The target was a DksA/TraR C4-type zinc finger domain-containing protein from Campylobacterales.

Target sequence: MYKKEQLSIQTQLTQELAFVNAYIDKVESYSAITAPESSLGTILSEQTPSDLELKRSYVKKRKLLLFLGKLPDVKSFLCTSCKEIIDLERLLLMPKASYCTTCASN

Starting nanobody, numbered sequentially along the chain: QVQLQESGGGLVQAGGSLRLSCTASGRTLSTYAVGWFRQAPGKDREFVAAISRSGEYTDNAGSVKGRFTISRDNAKNTVYLQMNSLKPEDTAVYYCAADELTFDESGEDLDYWGQGTQVTVSS

A model of the two together, with the target as the first chain:
């Protein structure tokens, strides 16, 4: 039961990681191809909407890698109150959660 | 690029209720975890509540547990914070925030933030 939930989340997040990597590779390959012959203008435009989306993509990648790295040890994430393993989707929402959904609602 | 706009703040008597709304433009919120933070003058920003991308999981700060409810309506591209049994200590600017993956109670590394809406609870 728990291993099936773990595998499902791992598969989902691995696919999301693949999409994020593909986006980053696409954007960075385009930047490398379009040589910075007008480098001053290019530098001044680093704050464009696409640049912000690239920065957000790197943040998402970092979060995905961190969560995927925790999955082998997820059985060590116990609710402080009832000592049951905290739901993986709750951990994804609140990675530092100390209580399961039931105990957090009390 | 997503722009978040809070609404529904105002002045209310202690014991009263308000419902805050957070509406997005640009992209749909349906792929985002969304939450609320608040900041009173001279205090650090405080986590209030969050809702998962699916809407199936929510979390609330202990100080508001049982009084505040977060919900989402993806058809209206809006997340709500229903605030009941309001107390003077709930007075703060309330901020909506969104992230494609996780919410940290510190509010660090969240993708988008709203401008904030003032809630004032008089005694």
């Amino acid at each position: 039961m728990y291993k099936k939930e773990q595998l499902s989340i791992q598969t989902q997040l691995t696919q999301e990681l693949a999409f994020v990597n593909a986006y980053i590779d696409k954007v960075e390959s385009y930047s490398a191809i379009t040589a910075p012959e007008s480098s001053l203008g290019t530098i001044l435009s680093e704050q464009t909407p696409s640049d912000l989306e690239l920065k957000r993509s790197y943040v998402k990648k970092r979060k995905l890698l961190l969560f995927l790295g925790k999955l082998p040890d997820v059985k060590s994430f116990l609710c402080t109150s009832c000592k049951e393993i905290i739901d993986l989707e709750r951990l994804l929402l609140m990675p530092k959660a100390s209580y399961c959904t039931t105990c957090a609602s009390n | 690029q997503v722009q978040l706009q809070e609404s529904g703040g105002g002045l209310v008597q202690a014991g009263g209720s308000l419902r805050l709304s957070c509406t997005a433009s640009g992209r749909t919120l349906s792929t985002y975890a969304v939450g609320w933070f608040r900041q009173a003058p001279g205090k650090d920003r405080e986590f209030v509540a969050a809702i998962s991308r699916s809407g199936e999981y929510t979390d609330n700060a202990g100080s508001v547990k049982g009084r505040f409810t977060i919900s989402r309506d993806n058809a209206k591209n809006t997340v709500y914070l229903q605030m009941n049994s309001l107390k003077p200590e709930d007075t703060a600017v309330y901020y909506c925030a969104a992230d494609e993956l996780t919410f940290d109670e510190s509010g660090e590394d969240l993708d988008y933030w709203g401008q904030g809406t003032q809630v004032t609870v008089s005694s």

The structures here were computed rather than measured, so read every effect on binding as a prediction.

## Round 1: R53L and D99T

Both mutations removed a charge from the nanobody. R53 in CDR2 had formed a salt bridge with the target's E16, and D99 in CDR3 had formed one with the target's K63.

Predicted affinity fell sharply, and the variant could not be placed reliably on the target. Neither leucine nor threonine can form an ion pair, so either loss could have been responsible. The starting design remained the parent sequence.

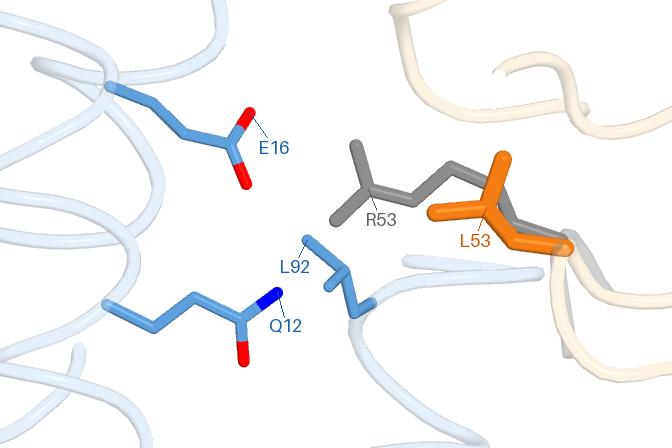
R53L laid onto the parent's pose near target Q12, E16 and L92, with the old side chain gray, the new one orange and target residues blue. In every panel, a dashed line is a polar contact in that particular model; the description keeps to bonds found in a majority of the models.

## Round 2: E100P and T102F

In CDR3, E100 had lain against the target's K60 and made a salt bridge with it, while T102 touched the target's L92 and P95.

The pair underperformed in silico and was dropped. No dependable binding mode emerged. Proline removes the charge and constrains the backbone, and phenylalanine needs much more room than threonine, so both may have disturbed the loop.

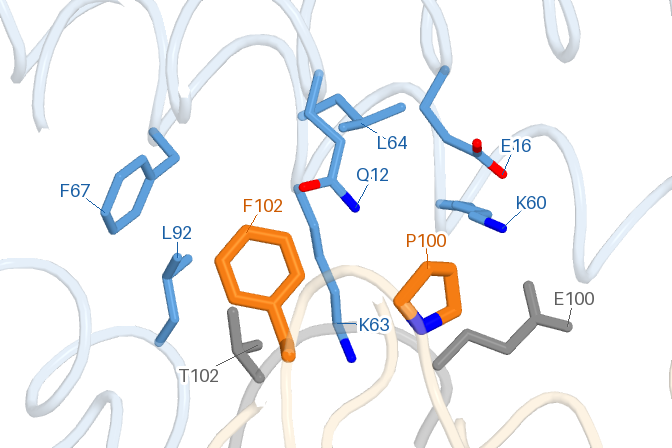
E100P and T102F, with target residues including K60, K63, L64 and L92.

## Round 3: D59M and L101E

The nanobody's D59, in CDR2, had paired with target R90 and touched target M94. Its L101, in CDR3, had nestled against target K63, L64 and L92.

This variant came out far behind in the prediction, with its position on the target uncertain, and was discarded. Putting a carboxylate between two leucines was probably costly even with a lysine nearby, though the lost R90 salt bridge may also have contributed.

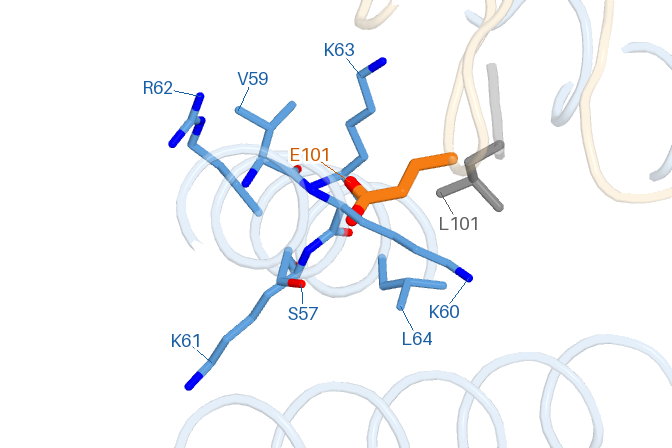
L101E overlaid on the parent's pose beside the target stretch that includes K60, K63 and L64.

## Round 4: D99A and D109Q

Two CDR3 aspartates became neutral. D99 had supplied the salt bridge to target K63, while D109 touched target V59 and hydrogen-bonded to K63 through its backbone.

Predicted binding was greatly reduced, so the parent stayed. The modeling did not settle on a complex. This face of the target helix is rich in lysine and arginine, and removing two negative charges likely weakened the attraction to it.

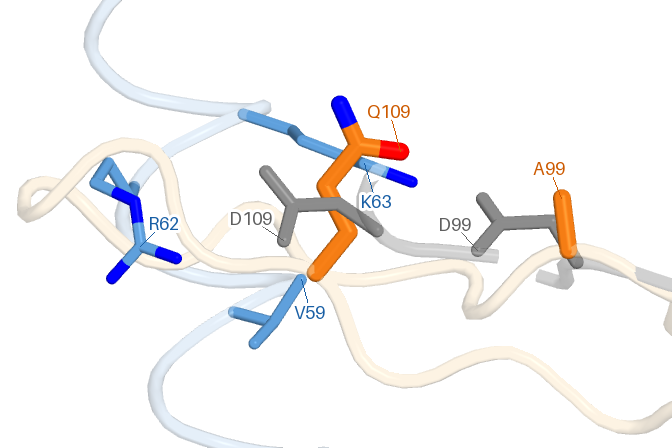
D99A and D109Q superimposed on the parent's pose, with target V59, R62 and K63.

## Round 5: S52M and Y112W

S52 in CDR2 had touched the target's L93. Y112, at the end of CDR3, had rested against the target's R56 and hydrogen-bonded to it.

Predicted affinity decreased, and neither mutation was kept. There was no trustworthy pose to inspect. Both replacements are larger and lack a hydroxyl, so crowding or a lost hydrogen bond could explain the result.

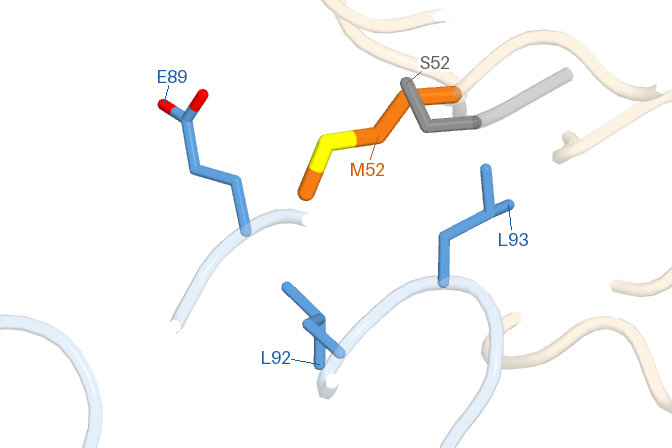
S52M beside target E89, L92 and L93.

## Round 6: D109R and Y112S

These CDR3 mutations replaced the aspartate that contacted target V59 and K63, and the tyrosine that contacted target R56.

The variant underperformed badly in silico and was set aside, its docking unresolved. An arginine at 109 would probably be repelled by target R62 and K63, while serine could not cover R56 as an aromatic ring does. The two effects could not be separated.

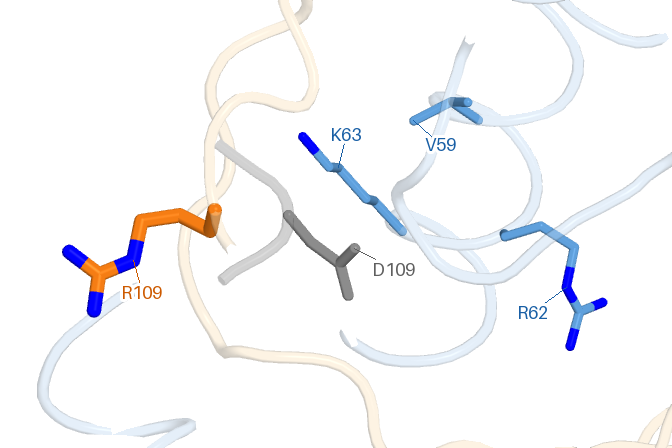
D109R near target V59, R62 and K63.

## Round 7: R53N

This round changed only R53, the CDR2 residue that formed the salt bridge with target E16.

Predicted affinity dropped steeply, and the arginine was retained. The variant had no convincing placement on the target. Asparagine is polar but short and uncharged, which suggested that this site needed arginine's reach, its charge or both. Losing R53 could therefore have been enough to explain round 1.

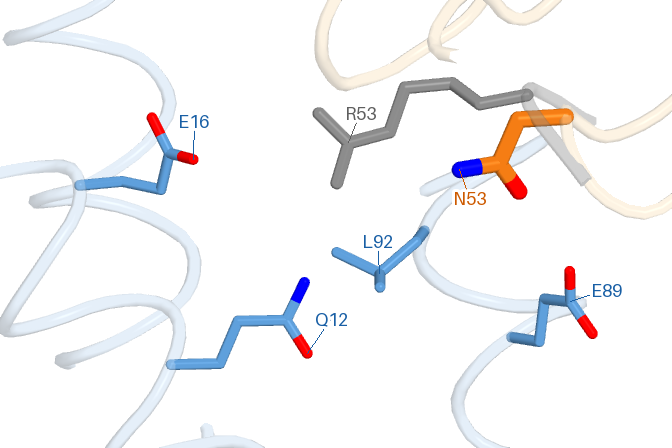
R53N with target Q12, E16, E89 and L92.

## Round 8: Y57N and D109E

Y57 in CDR2 had leaned on the target's E89. D109 in CDR3 had its contact with target V59 and its backbone hydrogen bond to target K63.

Predicted binding was essentially unchanged, and the parent sequence was kept. N57 still touched E89, and E109 preserved both old contacts while adding a salt bridge to target R62. The nanobody's Q1 also gained a hydrogen bond to target R56. Keeping the acid at 109 may be why this variant was tolerated, although a gain at one position could have masked a loss at the other.

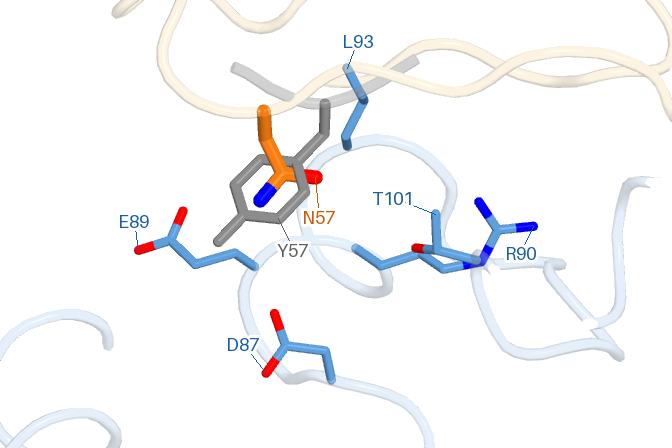
Y57N with target residues including D87, E89, R90 and L93.

## Round 9: T102E and F103A

In CDR3, T102 had touched target L92 and P95, and F103 had shared a backbone-to-backbone hydrogen bond with target L93.

The prediction put this pair far behind, without a well-defined complex, and it was not carried forward. Glutamate probably suited the nonpolar L92 and P95 poorly. Alanine can still make a backbone hydrogen bond, but losing the ring may have altered the loop's shape.

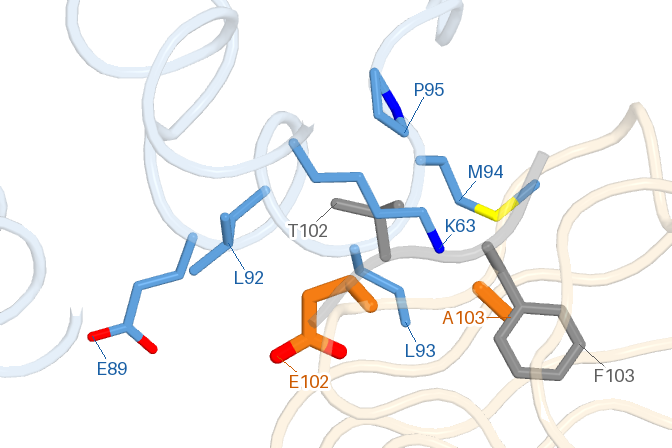
T102E and F103A laid onto the parent's pose, with target residues including K63, L92, L93 and P95.

## Round 10: T102S and D104E

Two conservative CDR3 mutations replaced T102, which touched target L92 and P95, and D104, which paired with target K96.

Predicted affinity rose, and this variant became the parent sequence. S102 kept the P95 contact and made a backbone hydrogen bond to target K63, while E104 maintained the K96 salt bridge. The nanobody's A50 and F103 gained contacts with target L93 and M94, respectively, and its E105 left M94. Its E56 also no longer sat close to the like-charged target E89. A small shift in fit may have helped, but neither mutation could be credited alone.

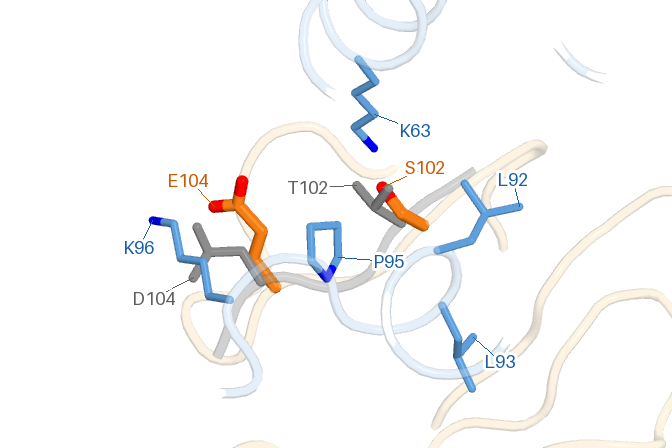
T102S and D104E with target K63, L92, L93, P95 and K96.

## Round 11: S54N and E56K

Neither of these CDR2 residues, S54 and E56, had made a consistent contact with the target in the new parent.

The variant came out ahead in the prediction, and both mutations were carried forward. N54 touched target E89, while K56 still had no stable partner. The nanobody's R53 gained a salt bridge to target E89, Y57 a hydrogen bond to target D87, and L101 a contact with target K60. In exchange, its F47 and A50 lost their contacts with target M94 and L93, and its D59 lost the salt bridge to target R90. A more positive CDR2 plausibly suited the acidic D87 and E89, though the added asparagine could also have been responsible.

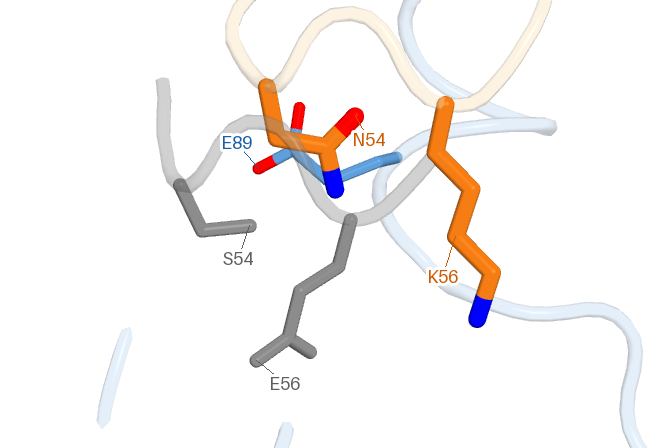
S54N and E56K with target E89.

## Round 12: S102F and E105Y

Two aromatic residues went into CDR3. In the current parent, S102 touched target L92, and E105 had no persistent contact.

Predicted affinity decreased greatly, and both were rejected. F102 touched target L93 instead, Y105 hydrogen-bonded to that residue's backbone, and F103 met target K63 and P95. However, the salt bridges from nanobody R27 to target E53 and from nanobody R53 to target E16 disappeared, as did L101's contact with target K60. The added bulk may have pushed the nanobody out of position.

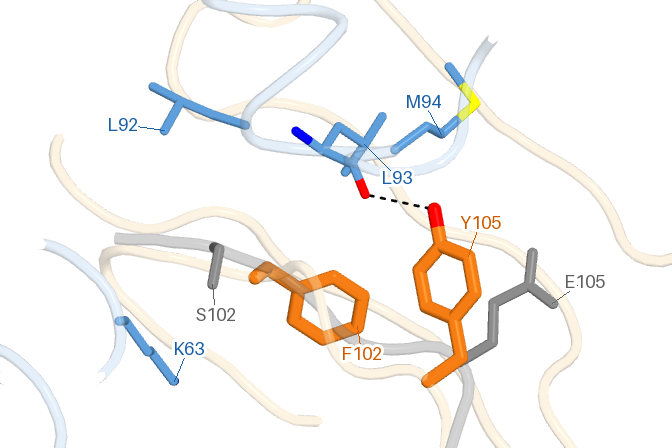
S102F and E105Y with target K63, L92, L93 and M94.

## Round 13: S102T

This mutation restored the original threonine at CDR3 position 102, where serine had been touching target L92.

It outperformed the parent in silico and took its place. T102 kept the L92 contact and both touched and hydrogen-bonded to target K63, while the nanobody's Y112 gained a hydrogen bond to target E53. The extra methyl group probably filled the space better while preserving the hydroxyl. Round 10's gain may thus have come from D104E, or the preference at 102 may have changed with the new CDR2.

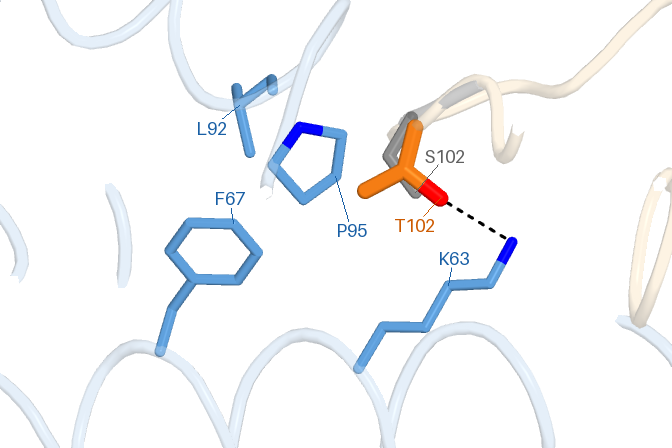
S102T with target K63, F67, L92 and P95.

## Round 14: D99E

The CDR3 aspartate that formed the salt bridge with target K63 was lengthened by one methylene, keeping its charge.

Predicted binding was strongly reduced, and D99 stayed. No reliable complex was obtained. Charge alone was evidently insufficient, which suggested that the salt bridge or the loop's shape depended on aspartate's exact length. The threonine and alanine variants tried earlier were consistent with that reading.

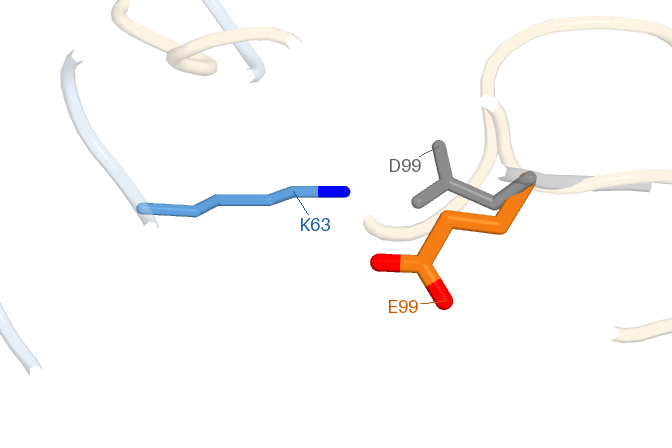
D99E overlaid on the parent's pose next to target K63.

## Round 15: L101V

L101 in CDR3 had been in contact with target K60, K63, L64 and L92. Valine offered a shorter hydrophobic side chain.

The variant came out behind in the prediction and was not adopted. V101 kept the other contacts but no longer reached L92, and the neighboring T102 lost its hold on K63. The nanobody's R53 traded its salt bridge with target E16 for a hydrogen bond to target Q12, and its E100 ended up near the like-charged E16. A new salt bridge from nanobody K56 to target D87 did not compensate. Leucine's length was probably needed to span the patch.

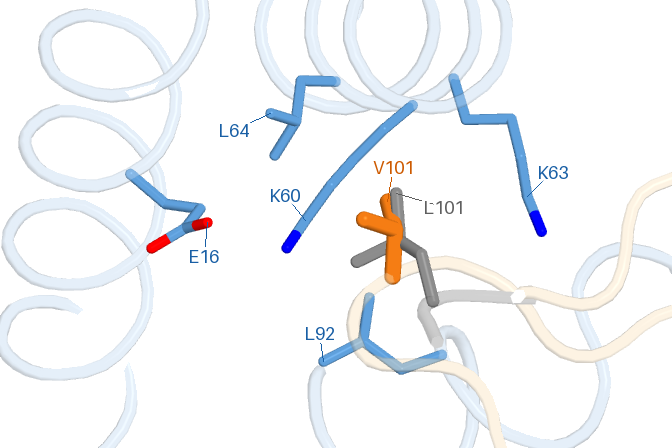
L101V with target E16, K60, K63, L64 and L92.

## Round 16: E104Y

By this point, E104 in CDR3 only grazed target P95. It was replaced with tyrosine.

Predicted affinity fell a long way, leaving the parent sequence in place. Y104 lay against target K63 and P95, so the contacts did not explain the drop. Losing a negative charge near the target's lysines was one possible cause.

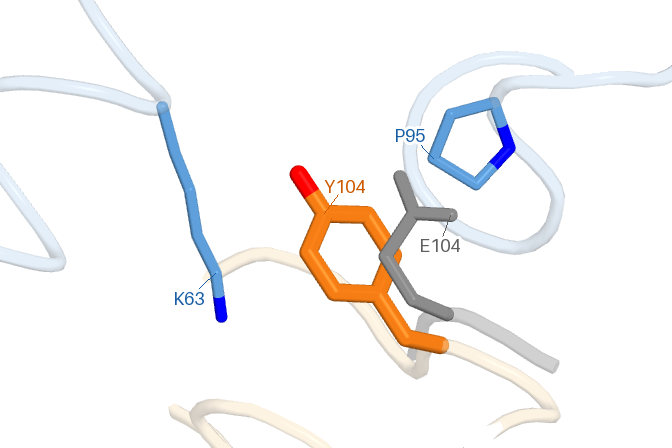
E104Y with target K63 and P95.

## The resulting design

The best design was the one from round 13, which carried S54N, E56K and D104E, with position 102 back at threonine. It came out far ahead of the start in the prediction, with a confidently modeled interface.

Final sequence: QVQLQESGGGLVQAGGSLRLSCTASGRTLSTYAVGWFRQAPGKDREFVAAISRNGKYTDNAGSVKGRFTISRDNAKNTVYLQMNSLKPEDTAVYYCAADELTFEESGEDLDYWGQGTQVTVSS

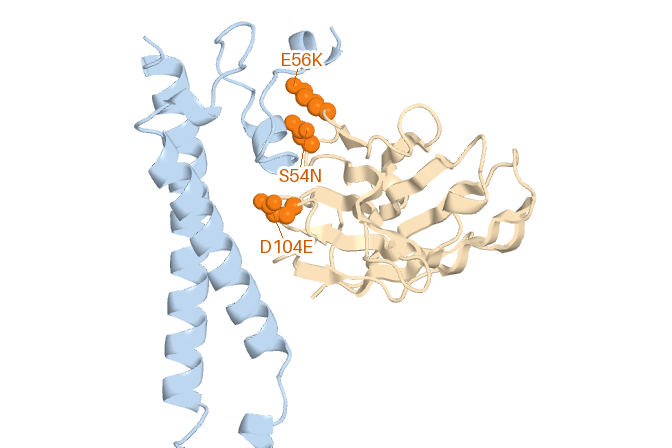
The final complex, with the target pale blue, the nanobody pale orange and the side chains that differ from the start as orange spheres.

## What the predictions favor

Against the target's basic helix, the predictions favored an acidic CDR3. D99 paired with target K63, E100 with target K60, and D109 with target R62. Position 99 appeared to need aspartate specifically, whereas 109 tolerated glutamate in a double mutant. The nanobody's D111 and Y112 held target R56.

Among those charges, the models preferred leucine at 101 to reach target L64 and L92, and a small hydroxyl-bearing residue at 102, with threonine best in the final background. The backbone of nanobody F103 hydrogen-bonded to that of target L92. Glutamate was preferred to tyrosine at 104 despite making little contact.

Against the target's acidic residues, the predictions favored a basic and polar CDR2. R53 bridged target E16 and E89, supported by N54 and Y57 around target E89 and D87. K56 arrived together with N54 and had no direct partner.

The changes to avoid, by these predictions, were replacing R53 or D99, shortening L101, and putting tyrosine at 104. Variants with phenylalanine or glutamate at 102, or without an acid at 109, also fared poorly, though always alongside a second mutation.